Interviewer: The target is a probable nicotinate-nucleotide adenylyltransferase from the Parcubacteria group.

Target sequence: MPISQKKKKIIIYGGAFSPPHLGHATVAESAIRLFPCDELWLMPTANRRDKTIQAEKKHRLAMLTHMKNELFSELPLPVKISRIECDQKRLTTTYETLRQLKKHYPQYSFYLLIGSDIVGDIEKKWVCGKKLFKTAHFVISKRHPYPVPRKLPPQSTVLQKESRSLDFSSTFIRNLIKNGHSGVPYITPKVARYIKKHKLYR

Starting minibinder: GRRRRDRDRREREFDQMLLETYDYLMRMLRDSDISPTERRMAELMIRQMESDPYFPRVFRRHRGSGGGFSSSSFRRFFRR

Folding the sequences together gives this model.
Amino acid sequence: MPISQKKKKIIIYGGAFSPPHLGHATVAESAIRLFPCDELWLMPTANRRDKTIQAEKKHRLAMLTHMKNELFSELPLPVKISRIECDQKRLTTTYETLRQLKKHYPQYSFYLLIGSDIVGDIEKKWVCGKKLFKTAHFVISKRHPYPVPRKLPPQSTVLQKESRSLDFSSTFIRNLIKNGHSGVPYITPKVARYIKKHKLYR
Amino acid sequence: GRRRRDRDRREREFDQMLLETYDYLMRMLRDSDISPTERRMAELMIRQMESDPYFPRVFRRHRGSGGGFSSSSFRRFFRR
């Protein structure tokens, strides 16, 4: 029975990543630099019921692999892509995913990386959000202009510097592509080529 | 028509976003706390902008008439 042992610390950065972009990369890099961790896992979500705005899993995984290799290959710790959410056959919540991770990796401590803009939504809008809020460890990235809420999860760490993220989203990039732009410079060259090759977001 | 006006508006919005993005990346490169990963990312994005055929047109519209495009002239345009 494990007792009071030092566990590996894993940052989980979840999202649709449709497409993965510079904003995701800057937040991930900032978290690695500012929060002591052993690994960072990019964790794409399962396909949403509203699939009109989200590329299929195989494409999101491929684009994430491209961005990871282009930007994170020389970091001092492993950056991995976890398929645990996107490979699920049924709908799961973040709370359920975290429970599965803790069961499969009892030697790891998991920290959910989230932006200051969404902290207030966890209890009110997320399925099982109250349980998640109370029990999960969070790493909170300050994202201008969104102030850090006064009420925080009891097991949270707020990063002391704002991330260097640009104020854009995957939705913005998808709209650029729909209107005939490549998405550059907001996505990496290989991600842009992948999107063009597979005619995504048209 | 409406289609032309909508296209023109989107083009102006995209041009403005490109200019703001370039300025931000240049400031990032001058930040003494920049990490090696952040530097590589910023340099990659700047190279993509400077090599894209569309970007010289954005630069010319904001500098006025005259002169050809160059990466050093472009960088000077966006200094603080």

Designer: All structures and binding outcomes here are computed predictions, and none has been measured.

Interviewer: Are R10N, D33S, R40Y and M41A predicted to give the target a stronger partner than our template, the starting design?

Designer: No, a much weaker one is predicted. In the binder's second helix, Met41 packs against the target's Leu22, Thr26 and Leu71, which alanine cannot reach. Ser33 also trades a salt bridge to the target's Lys161 for a hydrogen bond. Either loss could contribute.

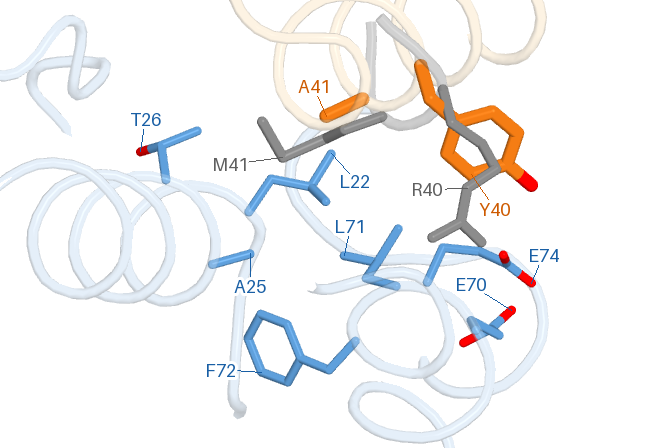
M41A and R40Y near the target's Leu22, Thr26 and Leu71, with old side chains gray, new ones orange and target residues blue. The close-ups each come from a single predicted structure, whose polar contacts are dashed; the discussion ignores those that don't recur across predictions.

Interviewer: Is weaker binding predicted with L44Q, Q48V and M49L?

Designer: Yes, far weaker binding is predicted. The original residues cover the target's Val184, Pro185 and Pro189, and Gln48 hydrogen-bonds to its Ile187 backbone. The variant has no reliable docked structure, so I can only suspect that disturbing this patch is costly.

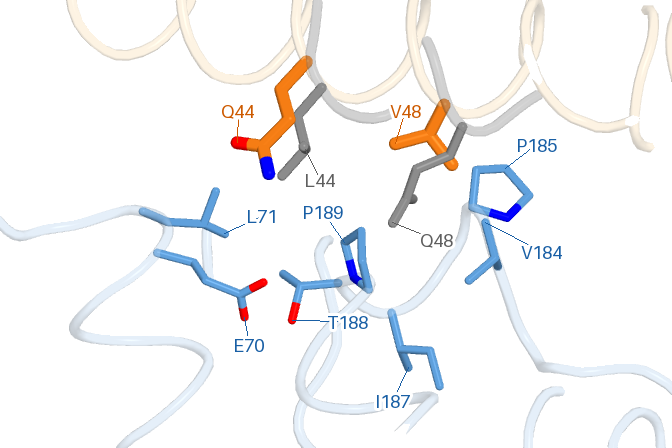
Q48V and L44Q near the target's Val184, Ile187 and Pro189.

Interviewer: Is the R10L, L18M variant a stronger or a weaker candidate?

Designer: Stronger, by prediction, and it becomes the template. In the first helix, Leu10 brushes the target's Asn175 and Asn179, where arginine made no lasting contact. Met18 keeps the packing on the target's Pro185 and adds a backbone hydrogen bond to Tyr186, although binder Thr21 loses its bond there. Binder Glu11 and Phe14 gain contacts too, suggesting a better-seated helix.

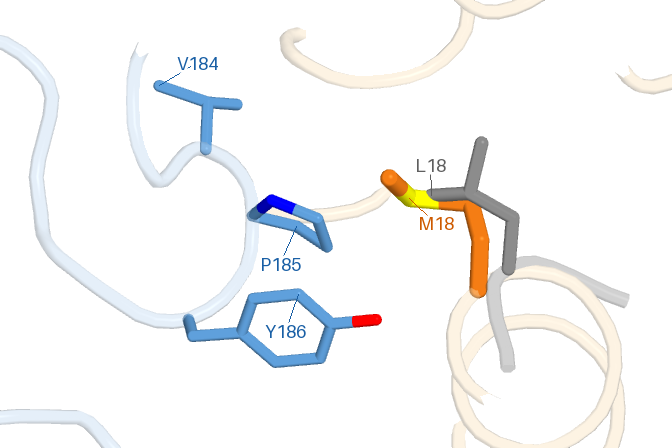
L18M beside the target's Val184, Pro185 and Tyr186.

Interviewer: Are L10F, M18P, E38P and D52N an improvement?

Designer: No, a large predicted step backward, with no dependable binding pose. Both prolines fall within helices, which they tend to disrupt. One also removes Glu38's salt bridges to the target's Arg33 and Arg164.

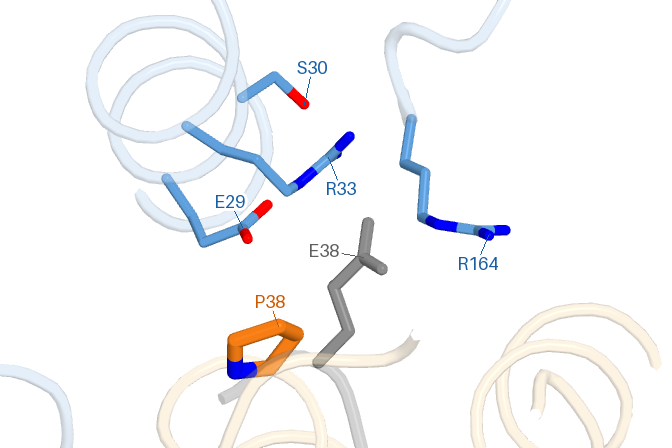
E38P near the target's Glu29, Arg33 and Arg164.

Interviewer: If we make Y24L, Q48F and D52Y, do we lose predicted affinity?

Designer: Yes, predicted affinity falls sharply. Leu24 still packs on the target's Leu166 but lacks tyrosine's hydrogen bond to the Ser165 backbone. Phe48 keeps the target's Pro189 but loses Val184, and Tyr52 only skims the surface. No single cause stands out.

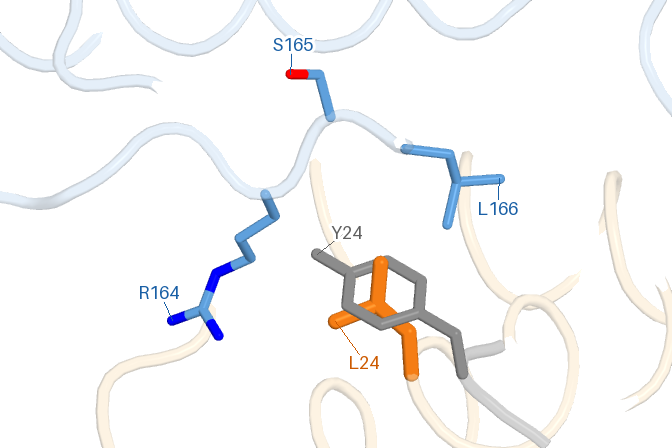
Y24L beside the target's Arg164, Ser165 and Leu166.

Interviewer: Are E11V and D52N expected to make a stronger partner?

Designer: No, a much weaker one in the prediction. Valine cannot replace Glu11's hydrogen bond to the target's His181, and Asn52 loses aspartate's light touch on Ser182 and Val184. Binder Phe14 and Tyr54 also shed contacts, so this edge may loosen.

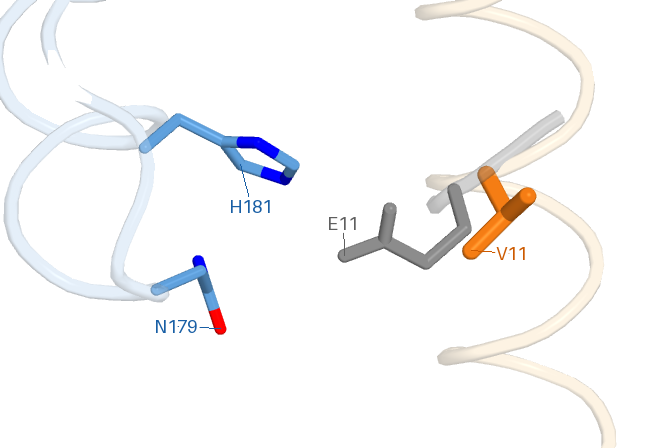
E11V near the target's Asn179 and His181.

Interviewer: Is weaker binding expected from F14K, I34E and S35D?

Designer: Yes, much weaker binding is predicted, and the placement becomes uncertain. Phe14 lies against the target's Phe172, Asn175, Leu176, Asn179 and His181, where a charge may be hard to bury. In the binder's loop, Ser35 hydrogen-bonds to the target's Glu29, which aspartate would probably repel.

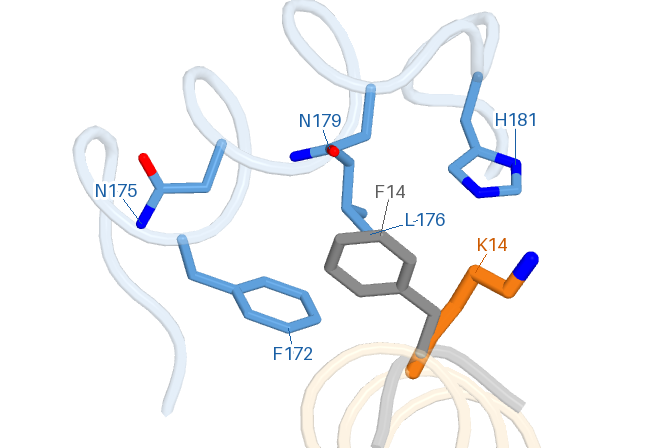
F14K among the target's Phe172, Leu176 and His181.

Interviewer: Do E11A and Q48E make a stronger or a weaker candidate?

Designer: Weaker, the prediction says. Ala11 gives up the bond to the target's His181, and Glu48 keeps Pro189 but loses Val184. Both variants replacing Glu11 also reduce binder Phe14's packing, hinting that the glutamate steadies this helix.

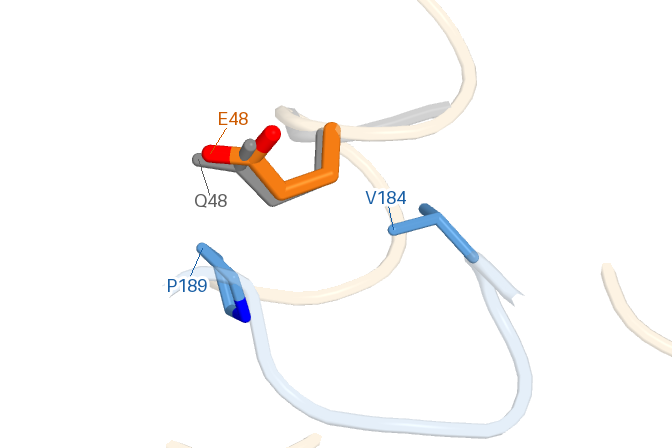
Q48E beside the target's Val184 and Pro189.

Interviewer: Is the variant with R4D, R7K, Y24L and S71D an improvement?

Designer: No, it is predicted to be on par, so the template stays. Lys7 loses arginine's hydrogen bond to the target's Asn179, and Leu24 again keeps only the Leu166 packing. Binder positions 4 and 71 make no stable contact. Both lost bonds seem dispensable, so Y24L alone probably doesn't explain the earlier drop.

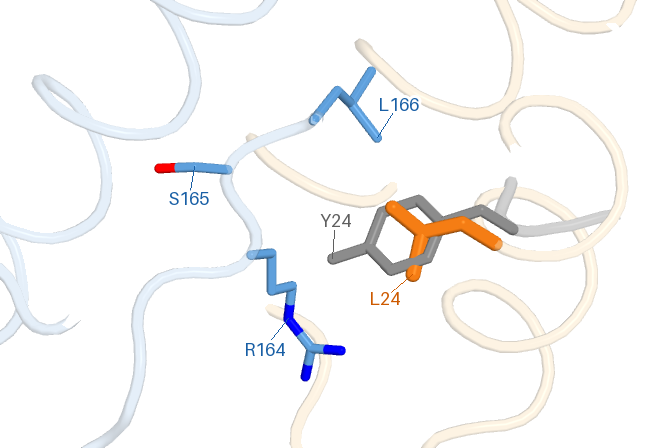
Y24L next to the target's Ser165 and Leu166.

Interviewer: With R7H, D52F and F55V, do we lose modelled affinity?

Designer: Yes, computed affinity drops steeply. Phe52 gains packing on the target's Val184, but His7 only grazes Asn179, and binder Phe14 loses several contacts. Phe55 has no steady target contact, so shrinking it might disturb the binder's own fold. The contacts don't settle this.

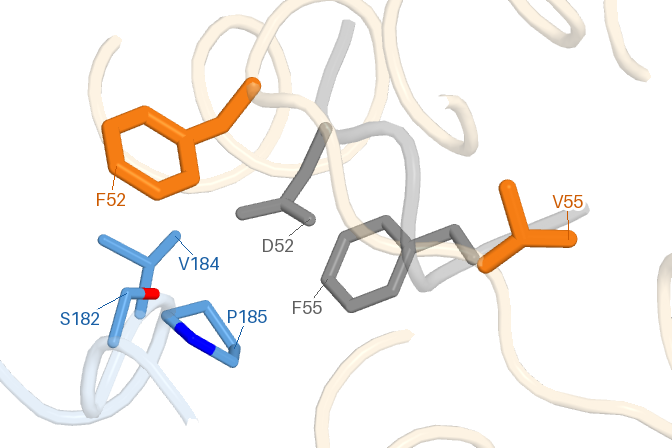
D52F and F55V near the target's Ser182, Val184 and Pro185.

Interviewer: Are L10E and Y24L expected to give the target a stronger partner?

Designer: No, a weaker one is predicted. Glu10 loses leucine's light contact with the target's Asn175 and Asn179, and binder Glu11 loses its His181 bond. Leu24 still meets the target's Leu166 and has been tolerated before, so the glutamate is the likelier cause.

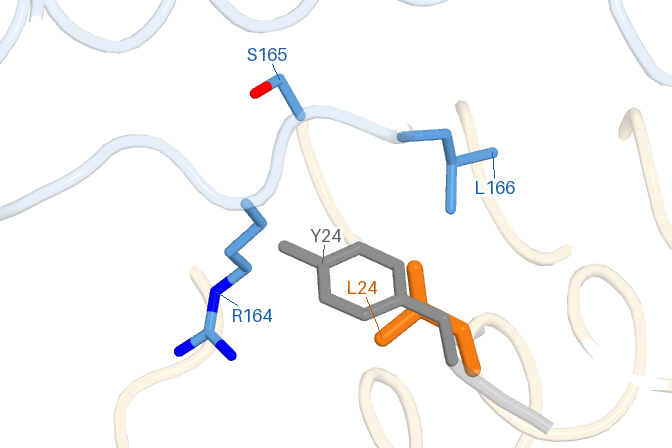
Y24L against the target's Leu166.

Interviewer: Would weaker binding be predicted with F14N, R30E, M45Q and H62F?

Designer: No, better binding is predicted, and this becomes the template. Asn14 keeps the target's Leu176 and hydrogen-bonds to Tyr186, while binder Leu10 now packs on Asn175, Leu176 and Asn179, covering surface the phenylalanine held. Gln45 retains methionine's packing on the target's Leu22 and bonds to the Pro185 and Ile187 backbone. The other two edits make no stable contact. Neutral amides plausibly suit this loop's exposed polar groups, though neither is tested alone.

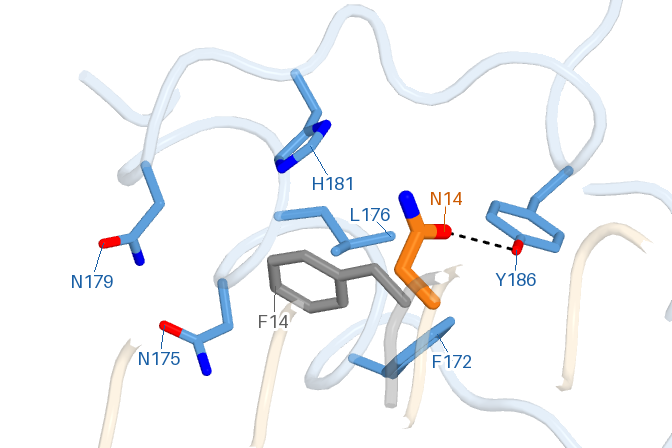
F14N near the target's Leu176 and Tyr186.

Interviewer: Do E20F, T37V and F59Y make a stronger or a weaker candidate?

Designer: Stronger, as modelled, so all three enter the template. Val37 gives up threonine's hydrogen bond to the target's Leu71 backbone, keeps Glu29 and Phe72, and adds Leu75. A nonpolar side chain may fit better there. Phe20 just reaches the target's Leu166, while Tyr59 has no steady contact.

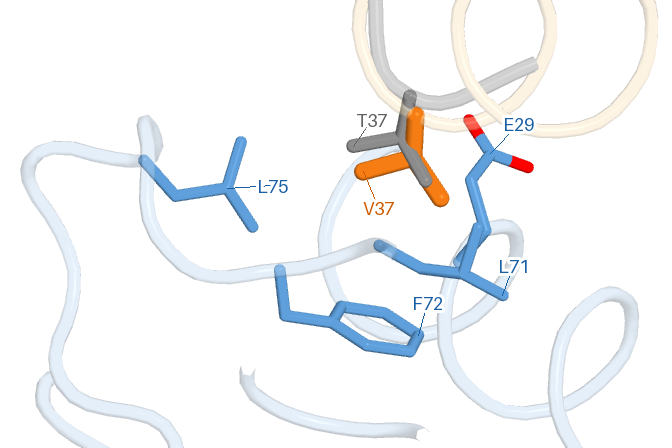
T37V among the target's Glu29, Leu71, Phe72 and Leu75.

Interviewer: Are L10E, V37T and Q48H an improvement?

Designer: No, a predicted step backward. Glu10 abandons leucine's packing on the target's Phe172, Asn175 and Leu176, and Thr37 loses Leu75. His48 preserves the Val184 and Pro189 contacts, so I suspect the other two more.

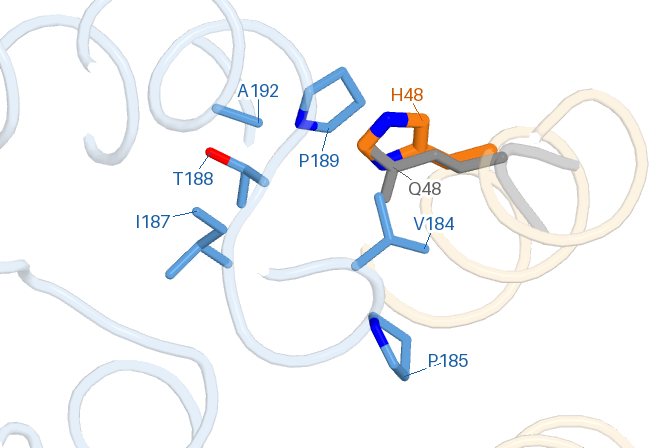
Q48H beside the target's Val184 and Pro189.

Interviewer: If we make L10I, E38A and L44Y, do we lose predicted affinity?

Designer: Yes, a great deal by prediction. Ile10 holds only the target's Asn179, and Ala38 loses the Arg164 salt bridge. Tyr44 gains a hydrogen bond to the target's Glu70 but leaves Thr188, and neighbouring binder residues lose packing, perhaps displaced by the ring.

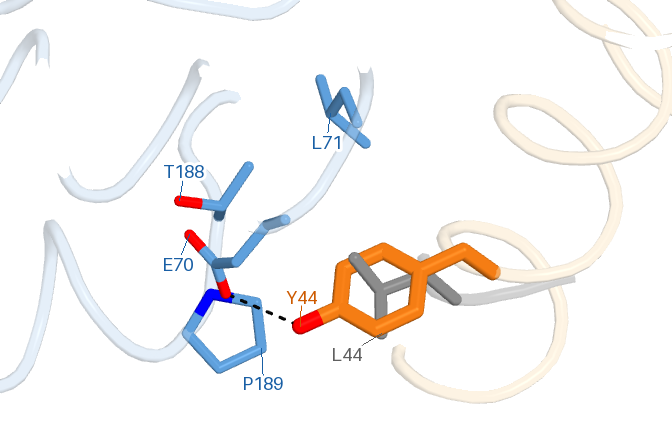
L44Y near the target's Glu70, Leu71, Thr188 and Pro189.

Interviewer: Which design comes out best?

Designer: The template carrying R10L, F14N, L18M, E20F, R30E, T37V, M45Q, F59Y and H62F. It is predicted to bind far better than the starting design, with a confidently modelled interface.

Final sequence: GRRRRDRDRLERENDQMMLFTYDYLMRMLEDSDISPVERRMAELQIRQMESDPYFPRVYRRFRGSGGGFSSSSFRRFFRR

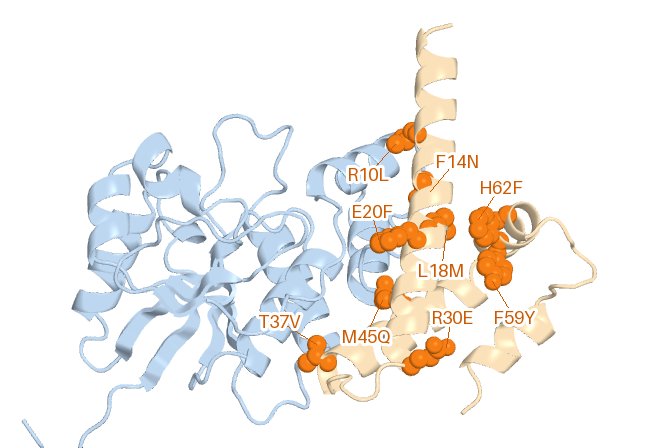
The final complex, with the target pale blue, the binder pale orange and side chains changed from the start as orange spheres.

Interviewer: What does this target want from a binder?

Designer: The predictions favor nonpolar packing alongside well-placed neutral amides, though grouped edits leave individual credit uncertain. On the first helix, they favor Leu10 against the target's Phe172 and Leu176, with Asn14 and Met18 at its Pro185 and Tyr186. On the second, they favor Val37 against the target's Phe72 and Leu75, Met41 against Leu22 and Leu71, and Leu44 and Gln48 over Pro189. Binder Gln45 bonds to the target's loop backbone, and Glu38 pairs with its Arg164.

The predictions argue against charge at binder positions 10 and 14, prolines within helices, shrinking Met41, and an acid at position 35 facing the target's Glu29. Every variant replacing the binder's Glu11, Gln48 or Asp52 also fares worse, so those are best left alone.